The target is the KEOPS complex Pcc1-like subunit from Candidatus Bathyarchaeota archaeon.

Target sequence: MEFGEAVAMKAEATIKFKFESEKALETVFNSLKPETLSAPTNRSRTYIEAGGKTLTLRFEARDTTALRAALNSYLRWIKLIIEVIQVLENA

Starting minibinder: GVRLLEFREAGPYGYTASLEVVREGRSPLVSAIFADLRVDLPEEAEALRELMEEVREQAAELLAQ

Predicted structure:
Amino acid sequence: MEFGEAVAMKAEATIKFKFESEKALETVFNSLKPETLSAPTNRSRTYIEAGGKTLTLRFEARDTTALRAALNSYLRWIKLIIEVIQVLENA
Amino acid sequence: GVRLLEFREAGPYGYTASLEVVREGRSPLVSAIFADLRVDLPEEAEALRELMEEVREQAAELLAQ
């Protein structure tokens, strides 16, 4: 009998962002990609994909609490990255 | 605008919610955000509704900058 199977992911989300340019999308994608690779947890997993001018984030989480934590983290990071891009473009 | 597309049951044990946030001419980098959330935990319907409101608020803030 096997025990300790992978944690069931009962919550999920897909969020898509429409960017005004491929350059802006590429900058955000490259900033986020390392985070999706370097911080897996048993509570959630995040996948990131870029195509055309659309950034897609897909989340799998144990429950709504874990989903909230992941969504809040990534939305906050994206907001920050966009702020930095805008500052650099206006300098 | 912000538009909540739907909130409904997604089978006998789950809930789903979808939203689309669109801002005209306000964000120089991002023009729209779409989110589709699902929870297969019947007791968490209210938590999902609250999370959708949080996502909507954050999406609107992101598009406003």
């Amino acid at each position: 009998m096997e025990f300790g199977e992978a944690v069931a992911m009962k919550a999920e989300a897909t969020i898509k962002f429409k960017f005004e340019s491929e350059k802006a999308l590429e900058t955000v994608f490259n900033s986020l990609k390392p985070e999706t690779l370097s911080a897996p947890t048993n509570r959630s997993r995040t996948y990131i994909e870029a195509g055309g001018k659309t950034l897609t984030l897909r989340f799998e989480a144990r429950d709504t609490t874990a989903l909230r934590a992941a969504l809040n983290s990534y939305l906050r990071w994206i907001k920050l990255i966009i702020e930095v891009i805008q500052v650099l473009e206006n300098a | 605008g912000v538009r909540l597309l739907e909130f409904r049951e997604a089978g006998p044990y789950g809930y789903t919610a979808s939203l689309e946030v669109v801002r005209e001419g306000r964000s120089p980098l991002v023009s729209a955000i779409f989110a589709d959330l699902r929870v297969d935990l019947p007791e968490e319907a209210e938590a999902l509704r609250e999370l959708m409101e949080e996502v909507r608020e954050q999406a609107a803030e992101l598009l406003a900058q």

All structures and changes in binding here are computed predictions, not measurements.

Problem 1. Suppose the binder receives Val21Asn/Phe34Tyr/Asp40Thr/Leu62Ile. Its Val21 has no steady target contact, Phe34 and Asp40 pair backbones with target Lys16 and Lys10, and Leu62 rests against target Ile78, Lys79 and Ile82. What happens to binding?

Solution. Predicted binding increases, and this variant becomes the template, the design that receives further swaps. Tyr34 keeps its backbone bond and also lies against target Lys16, while Thr40 keeps only its backbone bond and Ile62 only target Lys79. An aromatic ring along lysine's carbon chain may help, but no single swap can be credited.

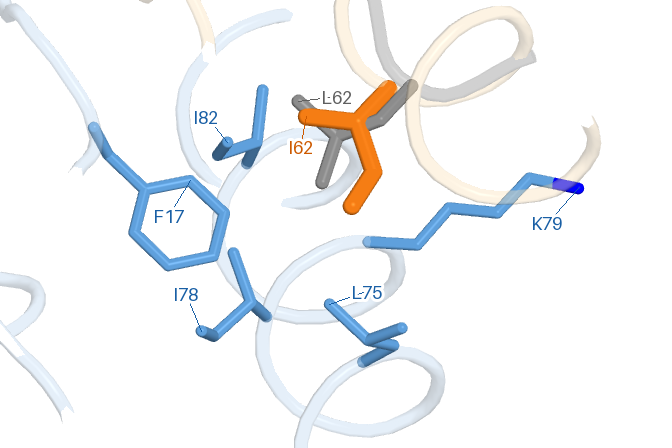
Leu62Ile, with the old side chain gray, the new one orange, and target residues including Ile78, Lys79 and Ile82 blue. Only one of the repeated predictions is pictured each time, with dashes for its possible hydrogen bonds; the text goes by what most predictions agree on, which may be fewer bonds.

Problem 2. Binder Leu51 nestles among target Thr64, Leu67, Arg68 and Leu71, and Gln65 meets target Lys79, Ile82, Glu83 and Gln86. Does Leu51Lys/Gln65Thr favor or disfavor binding?

Solution. It strongly disfavors predicted binding, and the complex cannot be modelled reliably. Burying lysine's charge among leucines is a likely cause, though Thr65 may contribute.

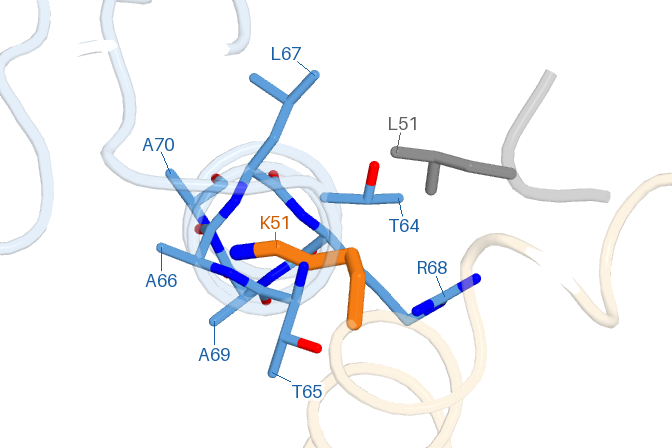
Leu51Lys, laid onto the template's pose, near target Thr64, Leu67 and Arg68.

Problem 3. On the binder's pairing strand, Ala35 grazes target Thr14 and Ile15, while Asp36 and Arg38 bond to the target backbone at Thr14 and Glu12. On its helix, Glu44 hydrogen-bonds to target Thr64. After Ala35Asn/Asp36Ile/Arg38Ala/Glu44Tyr, how well does it bind?

Solution. Probably far less well than before. No dependable placement emerges, so contacts cannot explain the loss. Three swaps in one strand may unsettle its pairing.

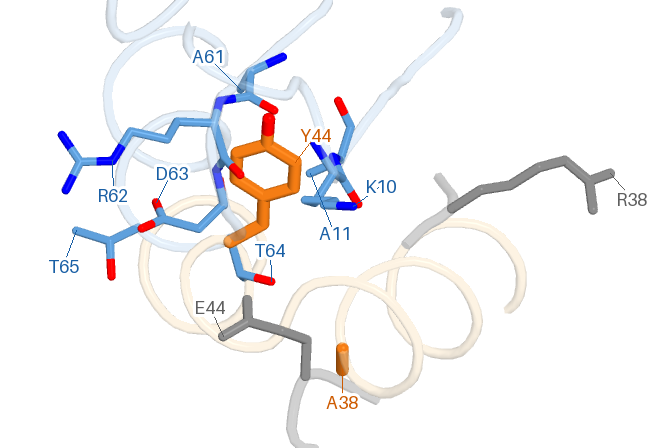
Arg38Ala/Glu44Tyr, laid onto the template's pose, near target Lys10, Asp63 and Thr64.

Problem 4. In the binder's helix, Leu51 reaches target Leu71 and its neighbors, while Gln58 hydrogen-bonds to target Asn72 and touches Leu75. Is Leu51Met/Gln58Phe an upgrade or a downgrade?

Solution. A predicted downgrade. Met51 misses target Leu71, and Phe58 touches target Leu75 and Arg76 but loses the hydrogen bond. Either loss could matter, and branched leucine may fill this site better than methionine.

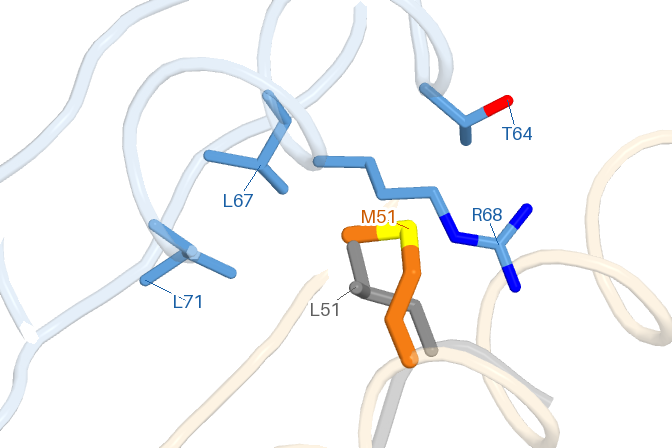
Leu51Met beside target Thr64, Leu67, Arg68 and Leu71.

Problem 5. This trial introduces Tyr13Lys/Leu29Arg/Thr40Glu/Ala47Glu. Binder Tyr13 has no steady partner, Leu29 covers target Ile82, Ile85 and Gln86, Thr40 pairs with target Lys10, and Ala47 touches target Thr64. What happens to binding?

Solution. Predicted binding decreases. Arg29 loses both isoleucines, Glu40 leans on target Lys10, Glu47 stays on target Thr64, and Lys13 finds no partner. Lost hydrophobic contact may contribute, but the trial does not isolate it.

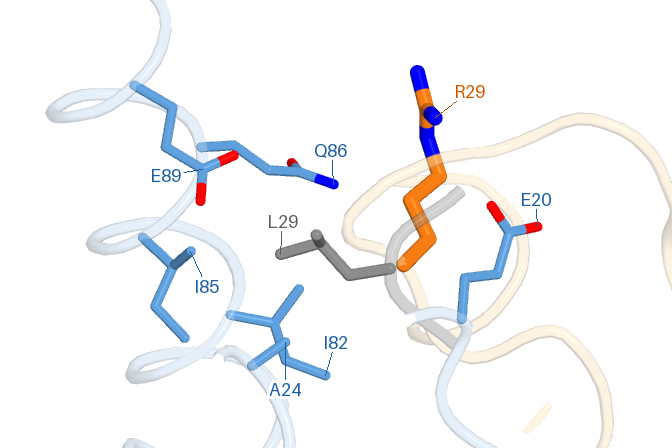
Leu29Arg near target Ile82, Ile85, Gln86 and Glu89.

Problem 6. Binder Arg23 forms a salt bridge with target Glu20, Arg26 skims target Asn90, and Ala47 and Ile62 touch target Thr64 and Lys79. Does Arg23Thr/Arg26Leu/Ala47His/Ile62Glu favor or disfavor binding?

Solution. It is predicted to disfavor binding sharply, leaving no trustworthy arrangement to inspect. Glu62 may be costly because it brings a charge near target Leu75, Ile78 and Ile82, though the other swaps remain suspects.

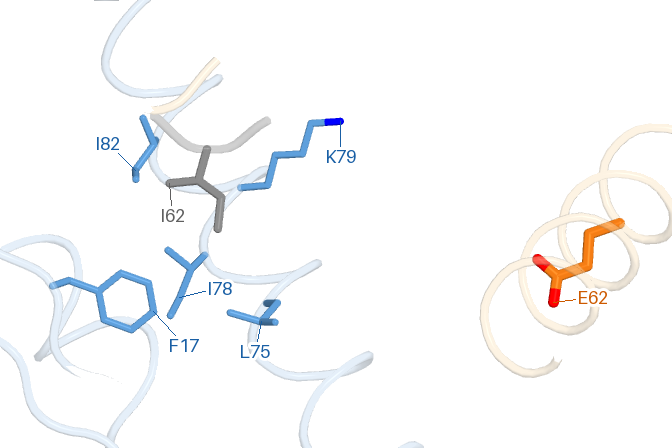
Ile62Glu, laid onto the template's pose, near target Leu75, Ile78, Lys79 and Ile82.

Problem 7. Binder Ala32 pairs backbones with target Lys18, and Ala35 lies just within reach of target Thr14 and Ile15. How well does the Ala32Tyr/Ala35Gln variant bind?

Solution. Probably less well than the template. Tyr32 settles against target Lys18 and Gln35 adds nothing, while binder Val30 and Leu37 lose target Phe17 and Leu71. The larger side chains may shift how the strand sits.

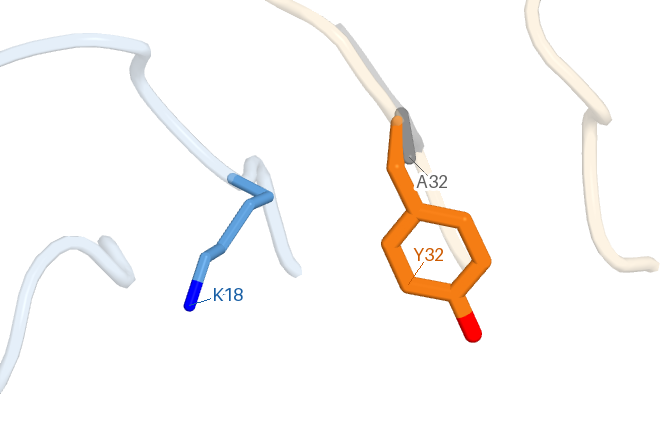
Ala32Tyr beside target Lys18.

Problem 8. Binder Val30 fits against target Phe17, Phe19 and Ile82, Asp36 and Arg38 pair with the target strand, and Gln65 bonds to the backbone of target Lys79. Is Val30Gln/Asp36Ser/Arg38His/Gln65Thr an upgrade or a downgrade?

Solution. A downgrade in the prediction. Ser36 and His38 preserve the pairing, but Gln30 retains only target Phe19, and Thr65 drops the bond to target Lys79. Polar glutamine plausibly suits valine's greasy niche poorly.

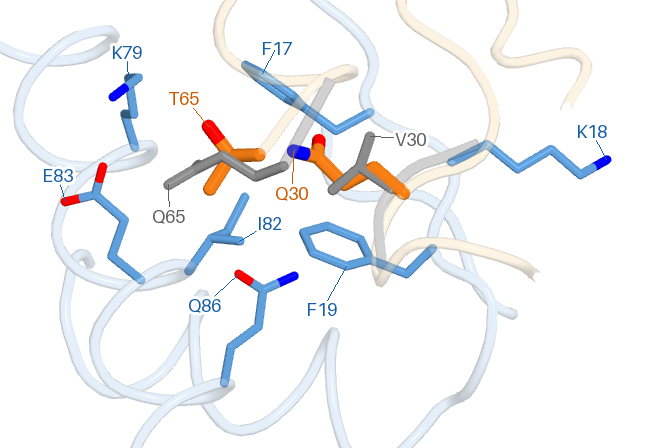
Val30Gln/Gln65Thr with target Phe17, Phe19, Lys79 and Ile82.

Problem 9. Consider Leu41Asp/Gln58His. Binder Leu41 brushes target Lys10 from a loop, and Gln58 engages target Asn72 and Leu75. What happens to binding?

Solution. Predicted binding stays put, and so does the template. His58 reproduces glutamine's hydrogen bond and packing, while Asp41 gives up a contact that was probably worth little.

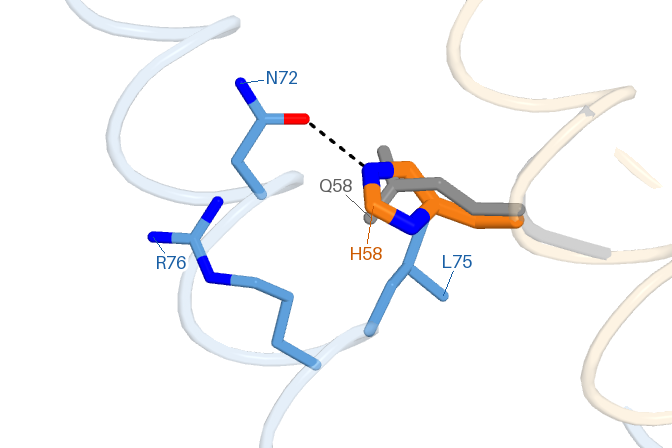
Gln58His beside target Asn72, Leu75 and Arg76.

Problem 10. Binder Arg23 bridges to target Glu20, Val39 touches target Ala11, Thr40 pairs with target Lys10, and Gln58 bonds to target Asn72. Does Arg23Lys/Val39Thr/Thr40Asp/Gln58Tyr favor or disfavor binding?

Solution. It is predicted to do neither. Lys23 loses the bridge, Thr39 and Asp40 both engage target Lys10, and Tyr58 spreads over target Asn72, Leu75 and Arg76 without the hydrogen bond. Gains and losses may cancel.

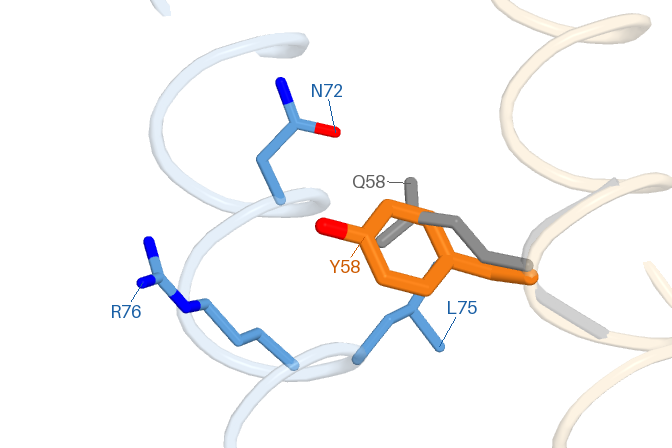
Gln58Tyr beside target Asn72, Leu75 and Arg76.

Problem 11. Binder Tyr34 lies along target Lys16, Glu44 and Ala47 meet target Thr64, and Ile62 touches target Lys79. After Tyr34Glu/Glu44Gly/Ala47Gln/Ile62Val, how well does the binder bind?

Solution. Probably about as well as before. Gln47 and Val62 keep the same partners, Glu34 holds only its backbone bond, and Gly44 loses the hydrogen bonds to target Thr64. Neither the tyrosine ring nor those bonds seem essential.

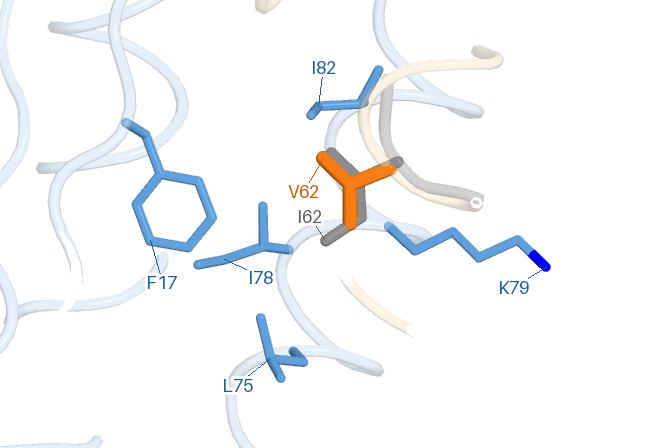
Ile62Val near target Ile78, Lys79 and Ile82.

Problem 12. Binder Pro28 grazes target Glu20, Ala32 pairs with target Lys18, Glu44 bonds to target Thr64, and Gln65 meets the target helix around Ile82. Is Pro28Lys/Ala32Val/Glu44Tyr/Gln65Tyr an upgrade or a downgrade?

Solution. Neither, as the prediction is a sideways move. Lys28 and Val32 behave like their predecessors. Tyr44 covers target Lys10, Asp63 and Thr64, and Tyr65 hydrogen-bonds to target Glu83. Broader packing may offset the polar bonds given up.

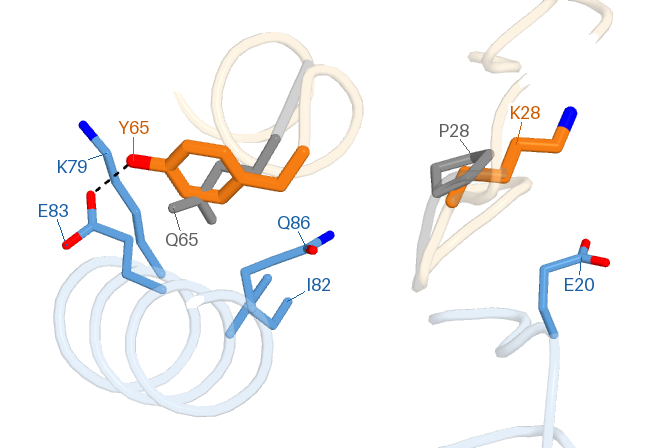
Pro28Lys/Gln65Tyr with target Glu20, Lys79, Ile82 and Glu83.

Problem 13. Suppose the swaps are Val30Gln/Leu51Met. Binder Val30 contacts target Phe17, Phe19 and Ile82, and Leu51 contacts target Thr64, Leu67, Arg68 and Leu71. What happens to binding?

Solution. Predicted binding falls steeply. Met51 again misses target Leu71, and Gln30 moves to target Lys18, Phe19 and Glu20. The binder loop slips, with Pro28 taking over Leu29's backbone bond. Weakening two hydrophobic anchors together probably explains the size of the loss.

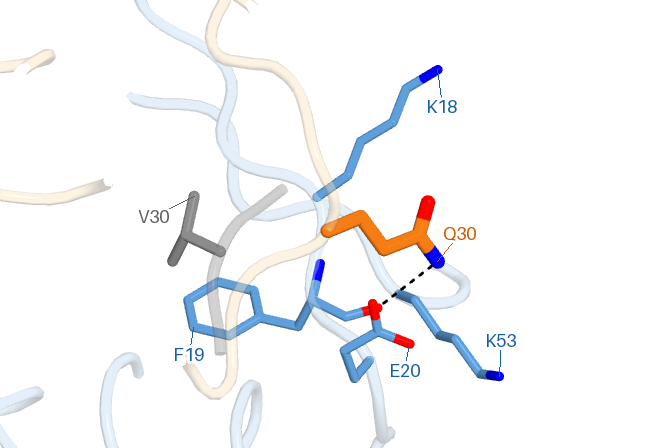
Val30Gln, with the old binder laid onto the new pose, near target Lys18, Phe19 and Glu20.

Problem 14. Binder Leu29 covers target Ile82, Ile85 and Gln86, Ile33 touches target Phe17, Ala47 touches target Thr64, and Glu61 bridges to target Lys79. Does Leu29Phe/Ile33Leu/Ala47Val/Glu61Lys favor or disfavor binding?

Solution. As modelled, it does neither. Phe29 keeps both isoleucines and adds target Phe19 and Ala24, and Leu33 adds target Ile15. Val47 makes only faint contact, and Lys61 loses the salt bridge. Extra hydrophobic contact may balance these losses.

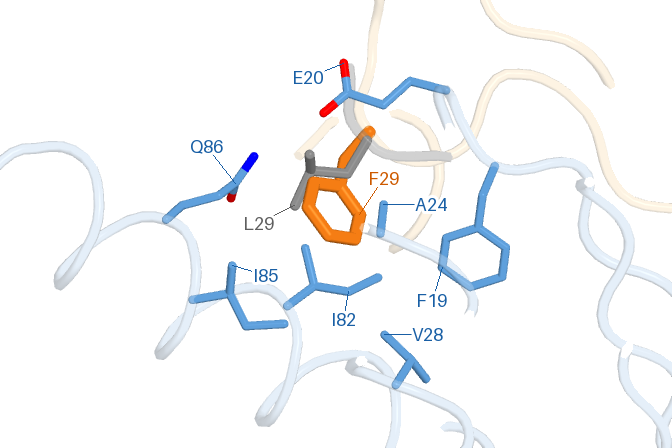
Leu29Phe among target Phe19, Ala24, Ile82 and Ile85.

Problem 15. Binder Arg23 bridges to target Glu20, Leu29 lies on target Ile82, Ile85 and Gln86, and Thr40 and Ala47 meet target Lys10 and Thr64. After Arg23Lys/Leu29Arg/Thr40Glu/Ala47Glu, how well does the binder bind?

Solution. Probably about as well as the template. Lys23 loses its bridge, but Arg29 keeps target Ile82 and bridges to target Glu89, and Glu47 bridges to target Arg68. Trial 5 shares three of these swaps, so its loss may reflect Tyr13Lys or the absence of these contacts, and cannot be pinned on Arg29.

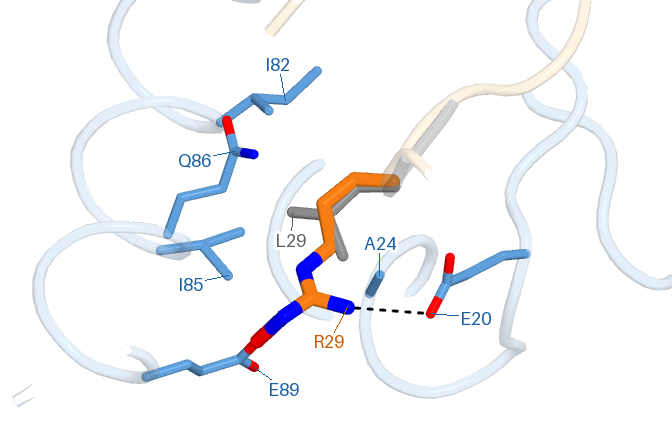
Leu29Arg with target Glu20, Ile82, Gln86 and Glu89.

Problem 16. Binder Ser27 brushes target Glu20 from a loop, and Ser31, at the start of the strand, hydrogen-bonds to target Lys18 and Glu20. Is Ser27Pro/Ser31Lys an upgrade or a downgrade?

Solution. A predicted upgrade, and the new template. Pro27 rests on target Glu20. Lys31 keeps the backbone pairing, lies against target Phe19 and Glu20, and forms a salt bridge with the latter. Closer packing, charge pairing and a stiffer loop could each help.

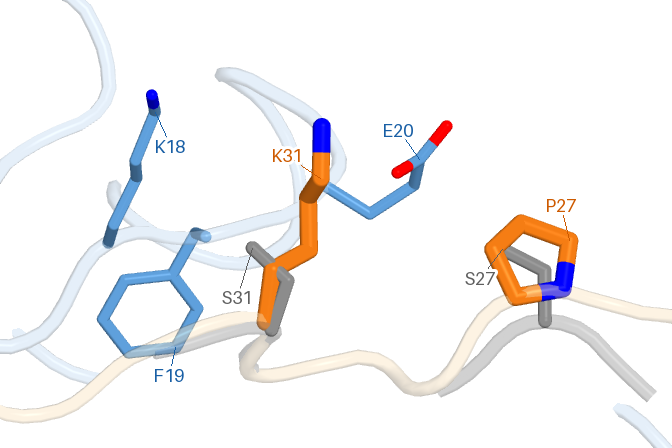
Ser27Pro/Ser31Lys beside target Lys18, Phe19 and Glu20.

Problem 17. Now take Ile33Tyr/Ile62Leu. Binder Ile33 touches target Phe17, and Ile62 touches target Lys79. What happens to binding?

Solution. Predicted binding decreases greatly. Tyr33 adds target Ile15 and Leu62 adds target Phe17 and Ile78, yet binder Glu61 and Gln65 lose their polar bonds to target Lys79. Since the starting design accommodates Leu62, bulky tyrosine is the likelier culprit, perhaps crowding the helix aside.

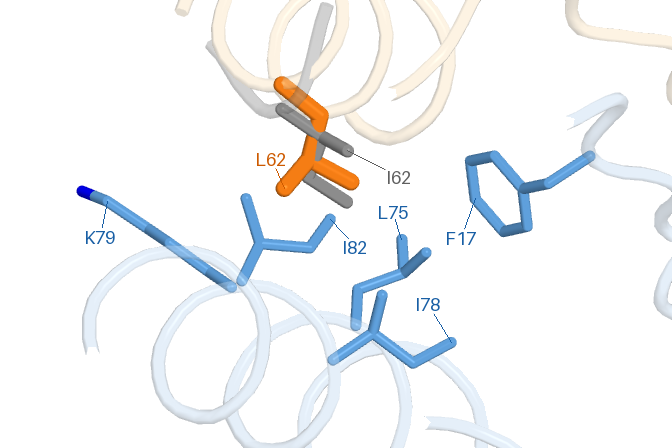
Ile62Leu near target Phe17, Ile78 and Lys79.

Problem 18. Binder Lys31 touches target Phe19 and bridges to target Glu20, while Arg38 pairs backbones with target Glu12. Does Lys31Ile/Arg38Phe favor or disfavor binding?

Solution. It is expected to do neither, so the template stands. Both positions keep their backbone bonds, and Ile31 lies against target Lys18 and Glu20 without a salt bridge. Packing may therefore count as much as charge here.

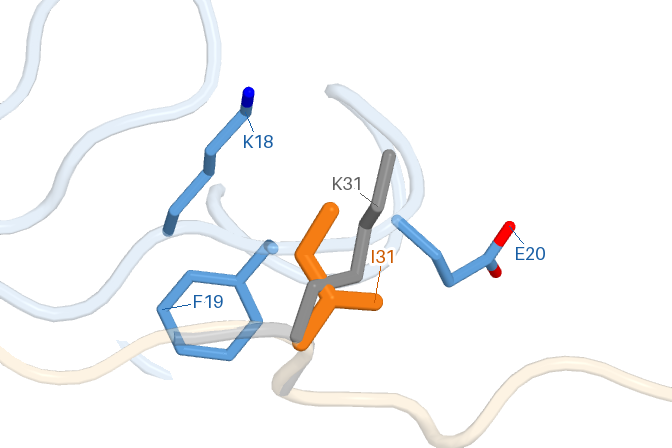
Lys31Ile beside target Lys18, Phe19 and Glu20.

The best design carries Val21Asn/Phe34Tyr/Asp40Thr/Leu62Ile from trial 1 and Ser27Pro/Ser31Lys from trial 16. It is predicted to bind far better than the start, with a confidently modelled interface.

Final sequence: GVRLLEFREAGPYGYTASLENVREGRPPLVKAIYADLRVTLPEEAEALRELMEEVREQAAEILAQ

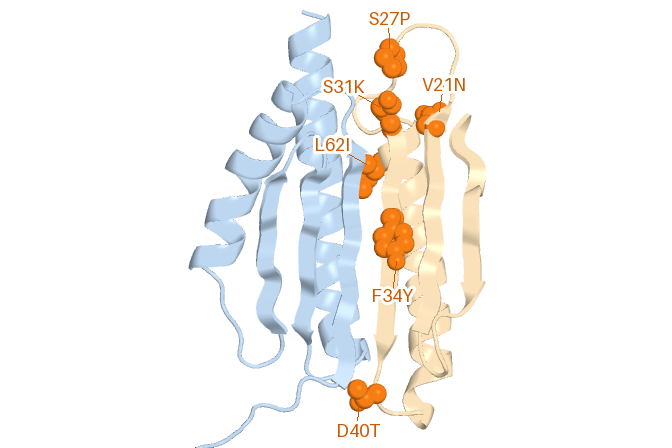
The whole final complex, with the target pale blue, the binder pale orange, and side chains that differ from the start as orange spheres.

The predictions favor a binder whose residues 29 to 40 pair backbones with the target from Glu20 to Lys10, while its helix follows the target from Thr64 to Gln86. Hydrophobic binder residues appear to carry the fit: valine at 30, isoleucine or leucine at 33, leucine at 51, and isoleucine or valine at 62. Around target Glu20, they favor proline at binder position 27 with lysine or isoleucine at 31. Binder positions 29, 44, 47 and 58 accept varied side chains.

Although no swap is tested alone, the predictions argue against a charge at binder position 51 or 62, methionine at 51, glutamine at 30, tyrosine at 33, and larger polar residues in place of Ala35.